# Side-chain replacements in a nanobody against a Bacillus methyltransferase

Target, a Bacillus methyltransferase or one domain of it: MNKKSVNVKIGDSVQFRYRHDSSVTLIGSVVNVLTNTIIVDVSDSSNKIPGLENRQLVKLGQFKKICKQDLFLAQ

Starting nanobody: QLQLVESGGGLVQAGGSMRLSCAASSTYIIFAWGWHRQAPGKQRELVASILHKLDIYDDSVKGRFTISRDNTKNTVYLQMNSLKVEDTAVYYCAASPDIDIKFSYWGQGTQVTVSS

Computed backbone of the complex, before any changes:
């Protein structure tokens, strides 16, 4: 029996909590998909945190894929 | 406090093009931007919004309008092509500094008038 998991691929937009400060949410583009983690490029200046490394390692289950429906529900 | 200032509106003939700009007055991180419009006698409606690399458009403007952002300038743009008389409205930019995507900050609006 296969459990449901988030289907994520290179190029997807994801949001996740910053490991060094969980009050901070980051957004970036998936640049690699590994067995239990993804690598996310957060170099877009919308994540303006001093000293932030451009590549973030994020465990499966610790990110949310951002979809167009999220924008459509925005009011 | 975040203030949004729209610019670029005015009068244009049908079939023409116009680019709107909206700049934020602070260093707040803006997660999402939206463009809305309100025509006389109508409710304000979403035209386009953008979060990261994702964008959406109202069906009436798809293929004609393009939303884009320049995060280094805290600015969002709306490129409007093939303008129609029914695009005449006051256009408002909106911003969400929260990841929950709540447009809690709004500009004062810029008039776009499309003449036949």
């Amino acid at each position: 029996m296969n459990k449901k998991s988030v289907n994520v691929k290179i190029g997807d937009s994801v949001q996740f909590r910053y490991r060094h400060d969980s009050s901070v949410t980051l957004i970036g583009s998936v640049v690699n998909v590994l067995t239990n983690t993804i690598i996310v490029d957060v170099s877009d200046s919308s994540n303006k945190i001093p000293g932030l490394e451009n590549r973030q390692l994020v465990k499966l289950g610790q990110f949310k894929k951002i979809c167009k429906q999220d924008l459509f529900l925005a009011q | 406090q975040l203030q949004l200032v729209e610019s670029g509106g005015g009068l244009v003939q049908a079939g023409g093009s116009m680019r709107l700009s909206c700049a934020a007055s602070s260093t707040y991180i803006i997660f999402a931007w939206g463009w809305h419009r309100q025509a006389p006698g109508k409710q304000r409606e979403l035209v386009a919004s953008i979060l990261h690399k994702l964008d959406i458009y109202d069906d009436s403007v798809k293929g004609r309008f393009t939303i884009s952002r320049d995060n280094t300038k805290n600015t969002v743009y709306l490129q409007m092509n093939s303008l129609k008389v029914e695009d005449t409205a006051v256009y408002y930019c909106a911003a969400s500094p929260d990841i929950d995507i709540k447009f809690s900050y709004w500009g004062q609006g810029t008039q776009v008038t499309v003449s036949s």

All structures and binding outcomes here were computed, not measured.

## Trial 1: tyrosine 28 to glycine, phenylalanine 31 to tyrosine

In the starting nanobody, the first parent, CDR1's Tyr28 had no steady partner, while Phe31 rested on target Ile27. Our model estimated that the replacements greatly boosted binding, and both were kept.

Tyr31 held target Ile27 and added packing and a backbone hydrogen bond with Thr25, while framework Asn74 bonded to target Lys48. The added hydroxyl, reduced bulk at 28, or both may have helped.

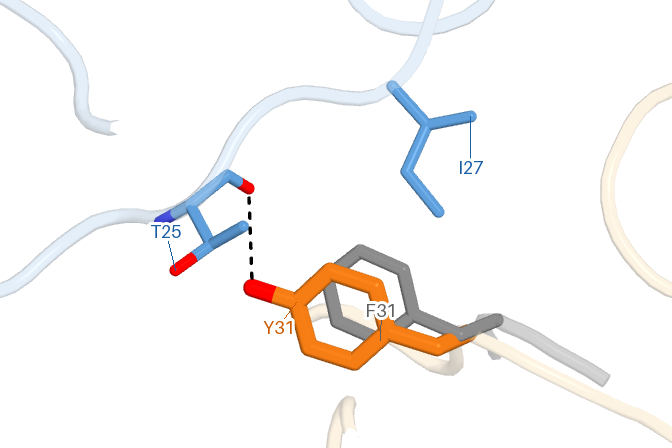
Phenylalanine 31 to tyrosine beside target Thr25 and Ile27, with the old side chain gray, the new orange and the target blue. Each close-up shows one of several predicted models, with close polar atoms joined by dashes; the discussion ignores those that don't recur across predictions.

## Trial 2: aspartate 55 to threonine, isoleucine 56 to glycine

In CDR2, Asp55's backbone hydrogen-bonded to target Lys68, and Ile56 lay against target Lys68, Leu71 and Phe72. The mutant's predicted binding was diminished.

Both new residues merely grazed the target. Glycine probably left the hydrophobic patch uncovered, though the lost bond may also have mattered.

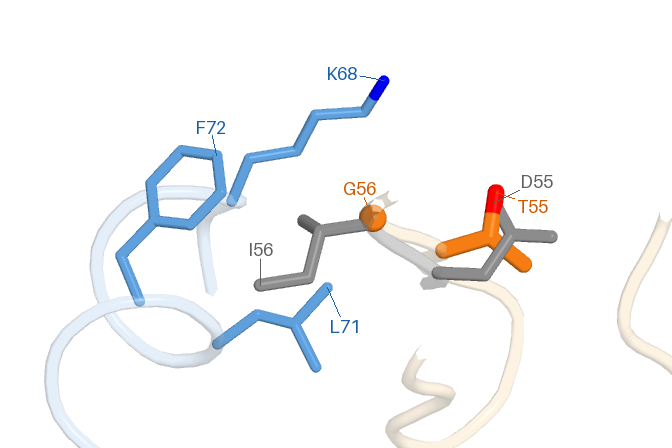
Aspartate 55 to threonine and isoleucine 56 to glycine, near target Lys68, Leu71 and Phe72.

## Trial 3: isoleucine 101 to methionine, phenylalanine 103 to glutamate

In CDR3, Ile101 touched target Asp70 and Ala74; Phe103 had no steady partner. Introducing these replacements decreased predicted affinity.

Met101 reached target Leu71 and Phe72 instead, and Glu103 found no partner. A more flexible side chain or added negative charge around target Asp70 might explain the loss.

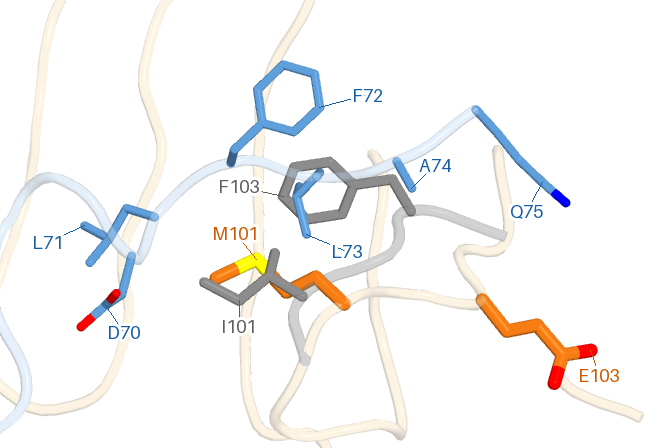
Isoleucine 101 to methionine and phenylalanine 103 to glutamate, with target Asp70 through Gln75.

## Trial 4: leucine 54 to isoleucine, isoleucine 56 to alanine

CDR2's Leu54 met target Ser13, Ile66, Cys67 and Lys68, while Ile56 covered target Lys68, Leu71 and Phe72. Against the parent, the variant's modelled binding was judged worse.

Ile54 kept its partners and added target Leu71, but Ala56 lost target Lys68. Alanine was plausibly too short, although its effect was not isolated.

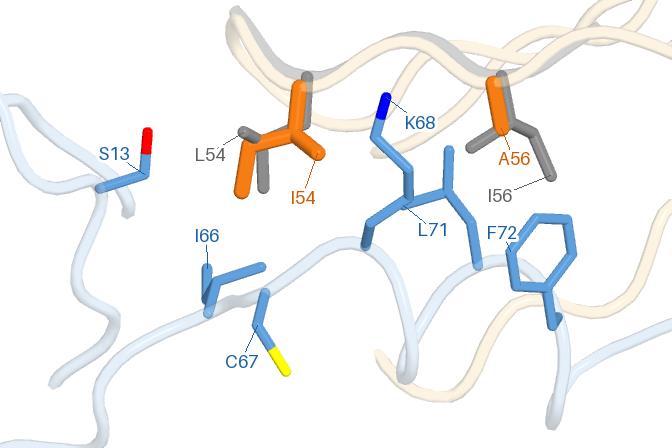
Leucine 54 to isoleucine and isoleucine 56 to alanine, near target Ile66, Lys68 and Leu71.

## Trial 5: aspartate 55 to isoleucine, phenylalanine 103 to histidine

The parent's Asp55 bonded through its backbone to target Lys68; Phe103 made no lasting contact. For this variant, computed binding strength shrank sharply.

Ile55 lost the bond and His103 remained unengaged, despite new contacts elsewhere. A branched residue at 55 may have disturbed the CDR2 backbone.

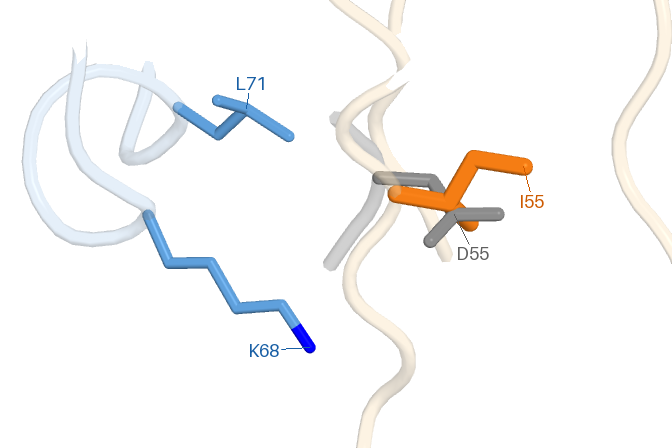
Aspartate 55 to isoleucine, beside target Lys68 and Leu71.

## Trial 6: leucine 51 to isoleucine, leucine 54 to tyrosine

CDR2's Leu51 sat among target Ile27, Ile66 and Leu71, and Leu54 met target Ser13 and Ile66 through Lys68. These replacements were expected to raise affinity, and the variant became the parent.

Ile51 kept the same partners, while Tyr54 lost target Cys67. Binder Ile29 gained target Lys48, and Lys53 bonded to target Gly11's backbone. Subtle loop repacking seemed likely, with neither replacement separately creditable.

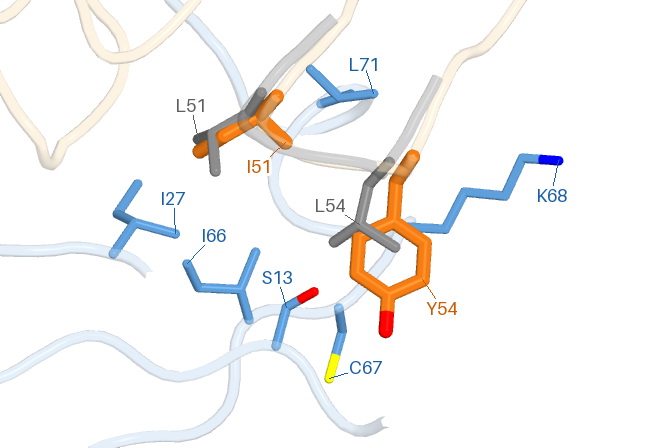
Leucine 51 to isoleucine and leucine 54 to tyrosine, near target Ile27, Ile66 and Leu71.

## Trial 7: tyrosine 31 to threonine, histidine 52 to threonine

Binder Tyr31 held target Thr25 and Ile27. CDR2's His52 hydrogen-bonded to target Ser13 and lay across Ile27, Gly28 and Ser29. Our model estimated that the replacements greatly diminished binding.

The nanobody shifted, with Thr31 bonding to target Gln15 and Thr52 still bonding to target Ser13. Hydrogen bonds apparently could not substitute for rings lying against the target's strands.

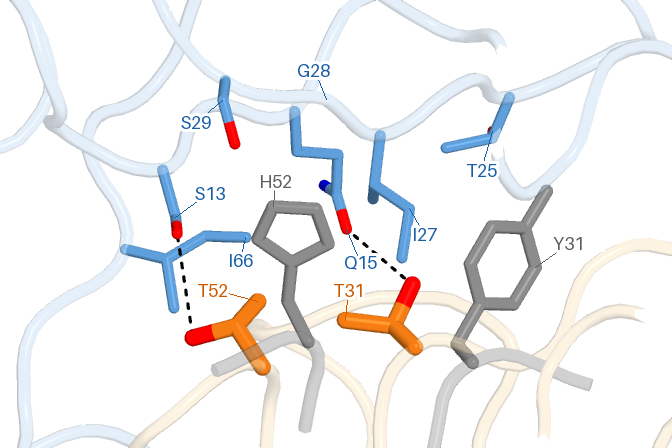
Tyrosine 31 and histidine 52 to threonine, near target Ser13, Gln15 and Ile27.

## Trial 8: isoleucine 51 to arginine, isoleucine 99 to leucine

Binder Ile51 nestled among target Ile27, Ile66 and Leu71, and CDR3's Ile99 against target Gln15, Thr25 and Ile27. The mutant's predicted binding was severely diminished.

The nanobody could not be placed reliably, leaving its contacts unknown. Forcing a charge into a hydrophobic cluster was the likelier cause.

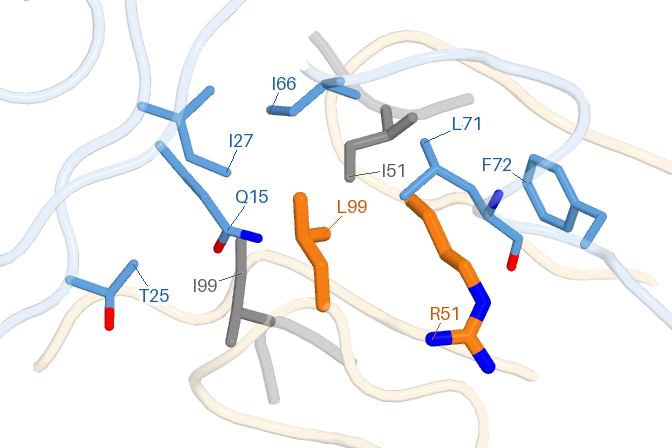
Isoleucine 51 to arginine and isoleucine 99 to leucine, with target Thr25, Ile27 and Ile66.

## Trial 9: isoleucine 99 to threonine, phenylalanine 103 to tyrosine

Binder Ile99 covered target Gln15, Thr25 and Ile27; Phe103 brushed target Ala74 and Gln75. Introducing the pair markedly decreased predicted affinity.

Thr99 made only glancing contact and Tyr103 nothing steady, while binder Ile51 and Ile101 also lost packing. Smaller, polar threonine may have loosened the surrounding interface.

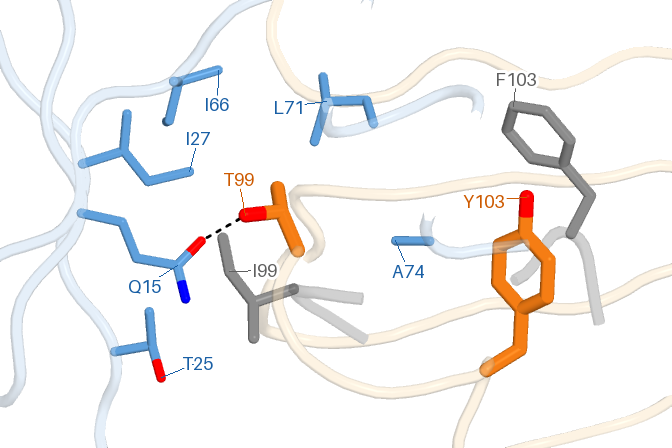
Isoleucine 99 to threonine and phenylalanine 103 to tyrosine, with target Gln15, Ile27 and Ala74.

## Trial 10: isoleucine 50 to histidine, histidine 52 to glutamine

CDR2's Ile50 skimmed target Leu71, whereas His52 engaged target Ser13 and Ile27 through Ser29. Compared with the parent, modelled binding was judged far worse.

No dependable arrangement emerged. Losing the ring at 52, or disrupting the loop's support at 50, could have been responsible.

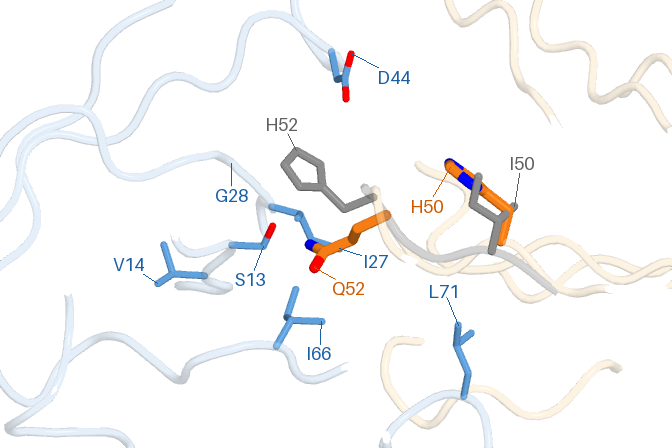
Isoleucine 50 to histidine and histidine 52 to glutamine, overlaid on the parent's pose near target Ser13, Ile27 and Leu71.

## Trial 11: serine 49 to threonine, histidine 52 to tyrosine

CDR2's Ser49 scarcely reached target Leu71; His52 bridged target Ser13 and the Ile27 strand. For this variant, predicted binding strength shrank greatly.

Thr49 reached target Phe72, but Tyr52 lacked the hydrogen bond, and the nanobody moved, pulling Tyr31 off target Thr25. Tyrosine was probably too large for histidine's place.

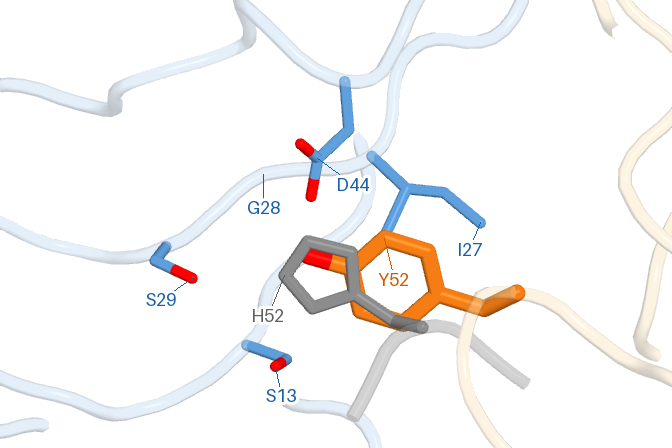
Histidine 52 to tyrosine, near target Ser13 and Ile27 through Ser29.

## Trial 12: isoleucine 51 to leucine, isoleucine 56 to glycine

Binder Ile51 touched target Ile27, Ile66 and Leu71, and Ile56 touched target Lys68, Leu71 and Phe72. The replacements were expected to lower affinity.

Leu51 traded target Ile27 for Asp70, Gly56 kept almost no contact, and binder Ile101 lost packing. Stripping cover from the target's helix again seemed costly.

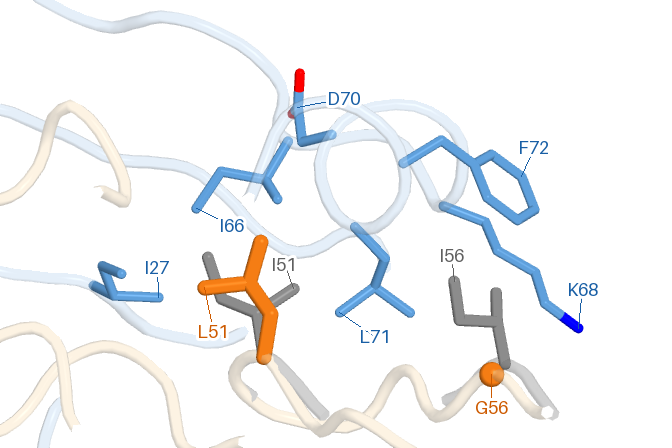
Isoleucine 51 to leucine and isoleucine 56 to glycine, near target Ile27, Leu71 and Phe72.

## Trial 13: tyrosine 31 to asparagine, lysine 53 to arginine

Binder Tyr31 covered target Thr25 and Ile27, bonding to Thr25's backbone; Lys53 bonded to target Gly11. Our model estimated that the pair diminished binding.

Asn31 preserved its hydrogen bond but lost packing against target Thr25, and Arg53 only brushed target Ser29. Tyrosine's ring probably mattered, though hydrogen bonds and a salt bridge vanished elsewhere too.

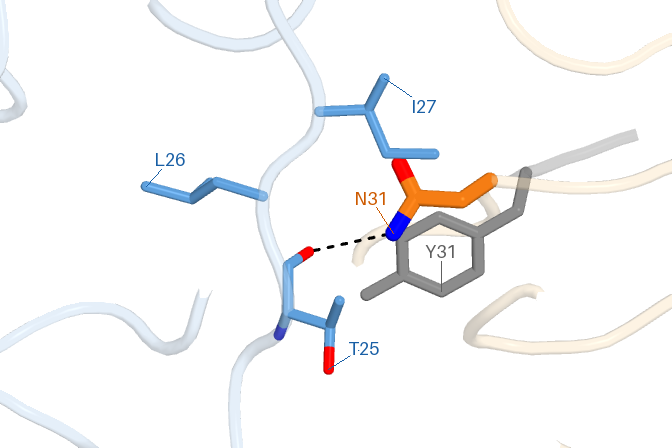
Tyrosine 31 to asparagine, beside target Thr25, Leu26 and Ile27.

## Trial 14: isoleucine 50 to leucine, isoleucine 56 to valine

Binder Ile50 grazed target Leu71, while Ile56 rested on target Lys68, Leu71 and Phe72. The mutant's computed binding was greatly diminished.

Both positions kept their partners, although binder Ile29 lost target Lys48 and Ile101 lost target Leu71. These modest differences did not explain so large a drop.

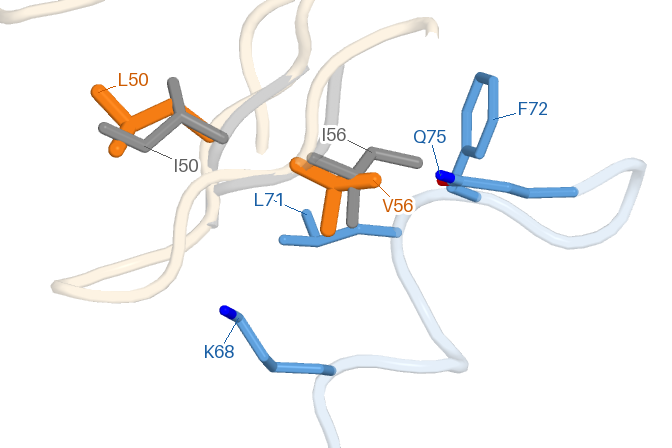
Isoleucine 50 to leucine and isoleucine 56 to valine, near target Lys68, Leu71 and Phe72.

## Trial 15: tyrosine 54 to leucine, aspartate 55 to serine

Binder Tyr54 met target Ser13, Ile66 and Lys68, and Asp55's backbone bonded to that lysine. Introducing these replacements increased predicted affinity, and both were carried forward.

Leu54 exchanged target Ser13 for Cys67, and Ser55 gave up the bond, which was evidently dispensable. Small, unbranched serine may have suited the loop better than threonine or isoleucine, but the contacts did not clearly explain the gain.

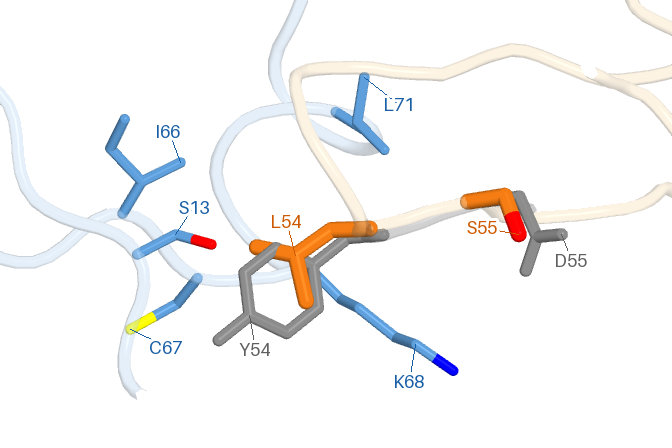
Tyrosine 54 to leucine and aspartate 55 to serine, near target Ile66, Cys67 and Lys68.

## Trial 16: lysine 53 to asparagine, isoleucine 56 to leucine

The parent's Lys53 now bonded to target Ser29, while Ile56 still covered target Lys68, Leu71 and Phe72. The variant's modelled binding was judged about equivalent, and the parent stayed.

Asn53 lost the bond, but Leu56 retained target Leu71 and Phe72, and framework contacts rearranged around target Asp44. An equally large aliphatic residue apparently sufficed at 56.

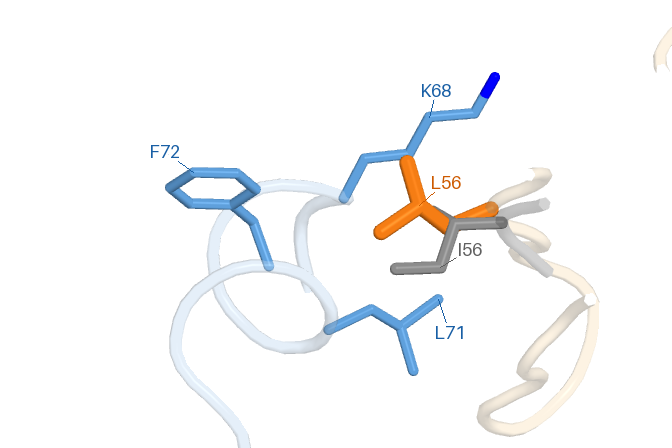
Isoleucine 56 to leucine, beside target Lys68, Leu71 and Phe72.

## Trial 17: histidine 52 to tyrosine, serine 55 to tryptophan

Binder His52 held target Ser13 and Ile27 through Ser29; Ser55 skimmed target Lys68 and Leu71. For this variant, expected binding strength shrank steeply.

Tyr52 retained only target Ile27, and Trp55 found no steady partner. The nanobody shifted and Tyr31 left target Thr25, as in trial 11, again suggesting crowding at 52.

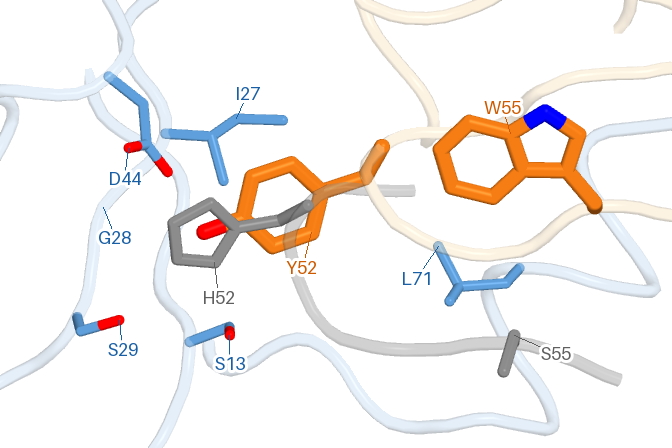
Histidine 52 to tyrosine and serine 55 to tryptophan, with target Ser13, Ile27 and Leu71.

## The final design and the target's preferences

The best design came from trial 15: QLQLVESGGGLVQAGGSMRLSCAASSTGIIYAWGWHRQAPGKQRELVASIIHKLSIYDDSVKGRFTISRDNTKNTVYLQMNSLKVEDTAVYYCAASPDIDIKFSYWGQGTQVTVSS

It differed from the start by Gly28, Tyr31, Ile51 and Ser55, and was predicted to bind far better, through a confidently modelled interface.

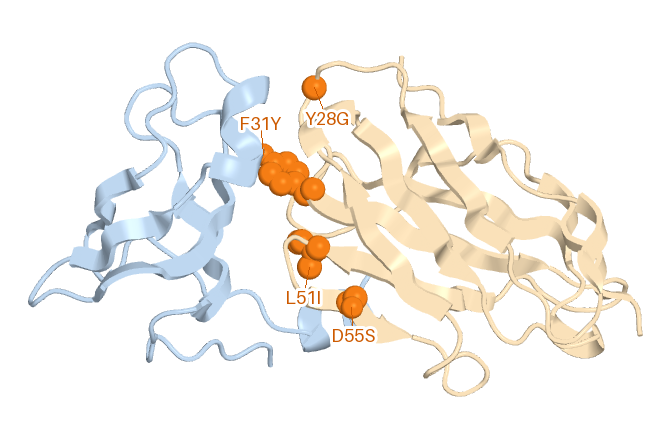
The final complex, target pale blue and binder pale orange, with side chains differing from the start as orange spheres.

Against the target's strands, the predictions favored rings that both packed and hydrogen-bonded: Tyr31 at target Thr25, and His52 at target Ser13. Around them they favored large aliphatic side chains: Ile51 and Ile99 on target Ile27, Leu54 on target Ile66, isoleucine or leucine at 56 over target Leu71 and Phe72, and Ile101 by target Asp70 and Ala74. The best design also had small residues at 28 and 55, retained Ile50, and made polar framework contacts with target Asp44 and Lys48.

Because replacements came in pairs, individual effects remained inferences. The predictions disfavored variants that replaced His52 or Ile50, removed the ring at 31, put charge at 51, shortened 56 or 99, or placed branched or bulky residues at 55.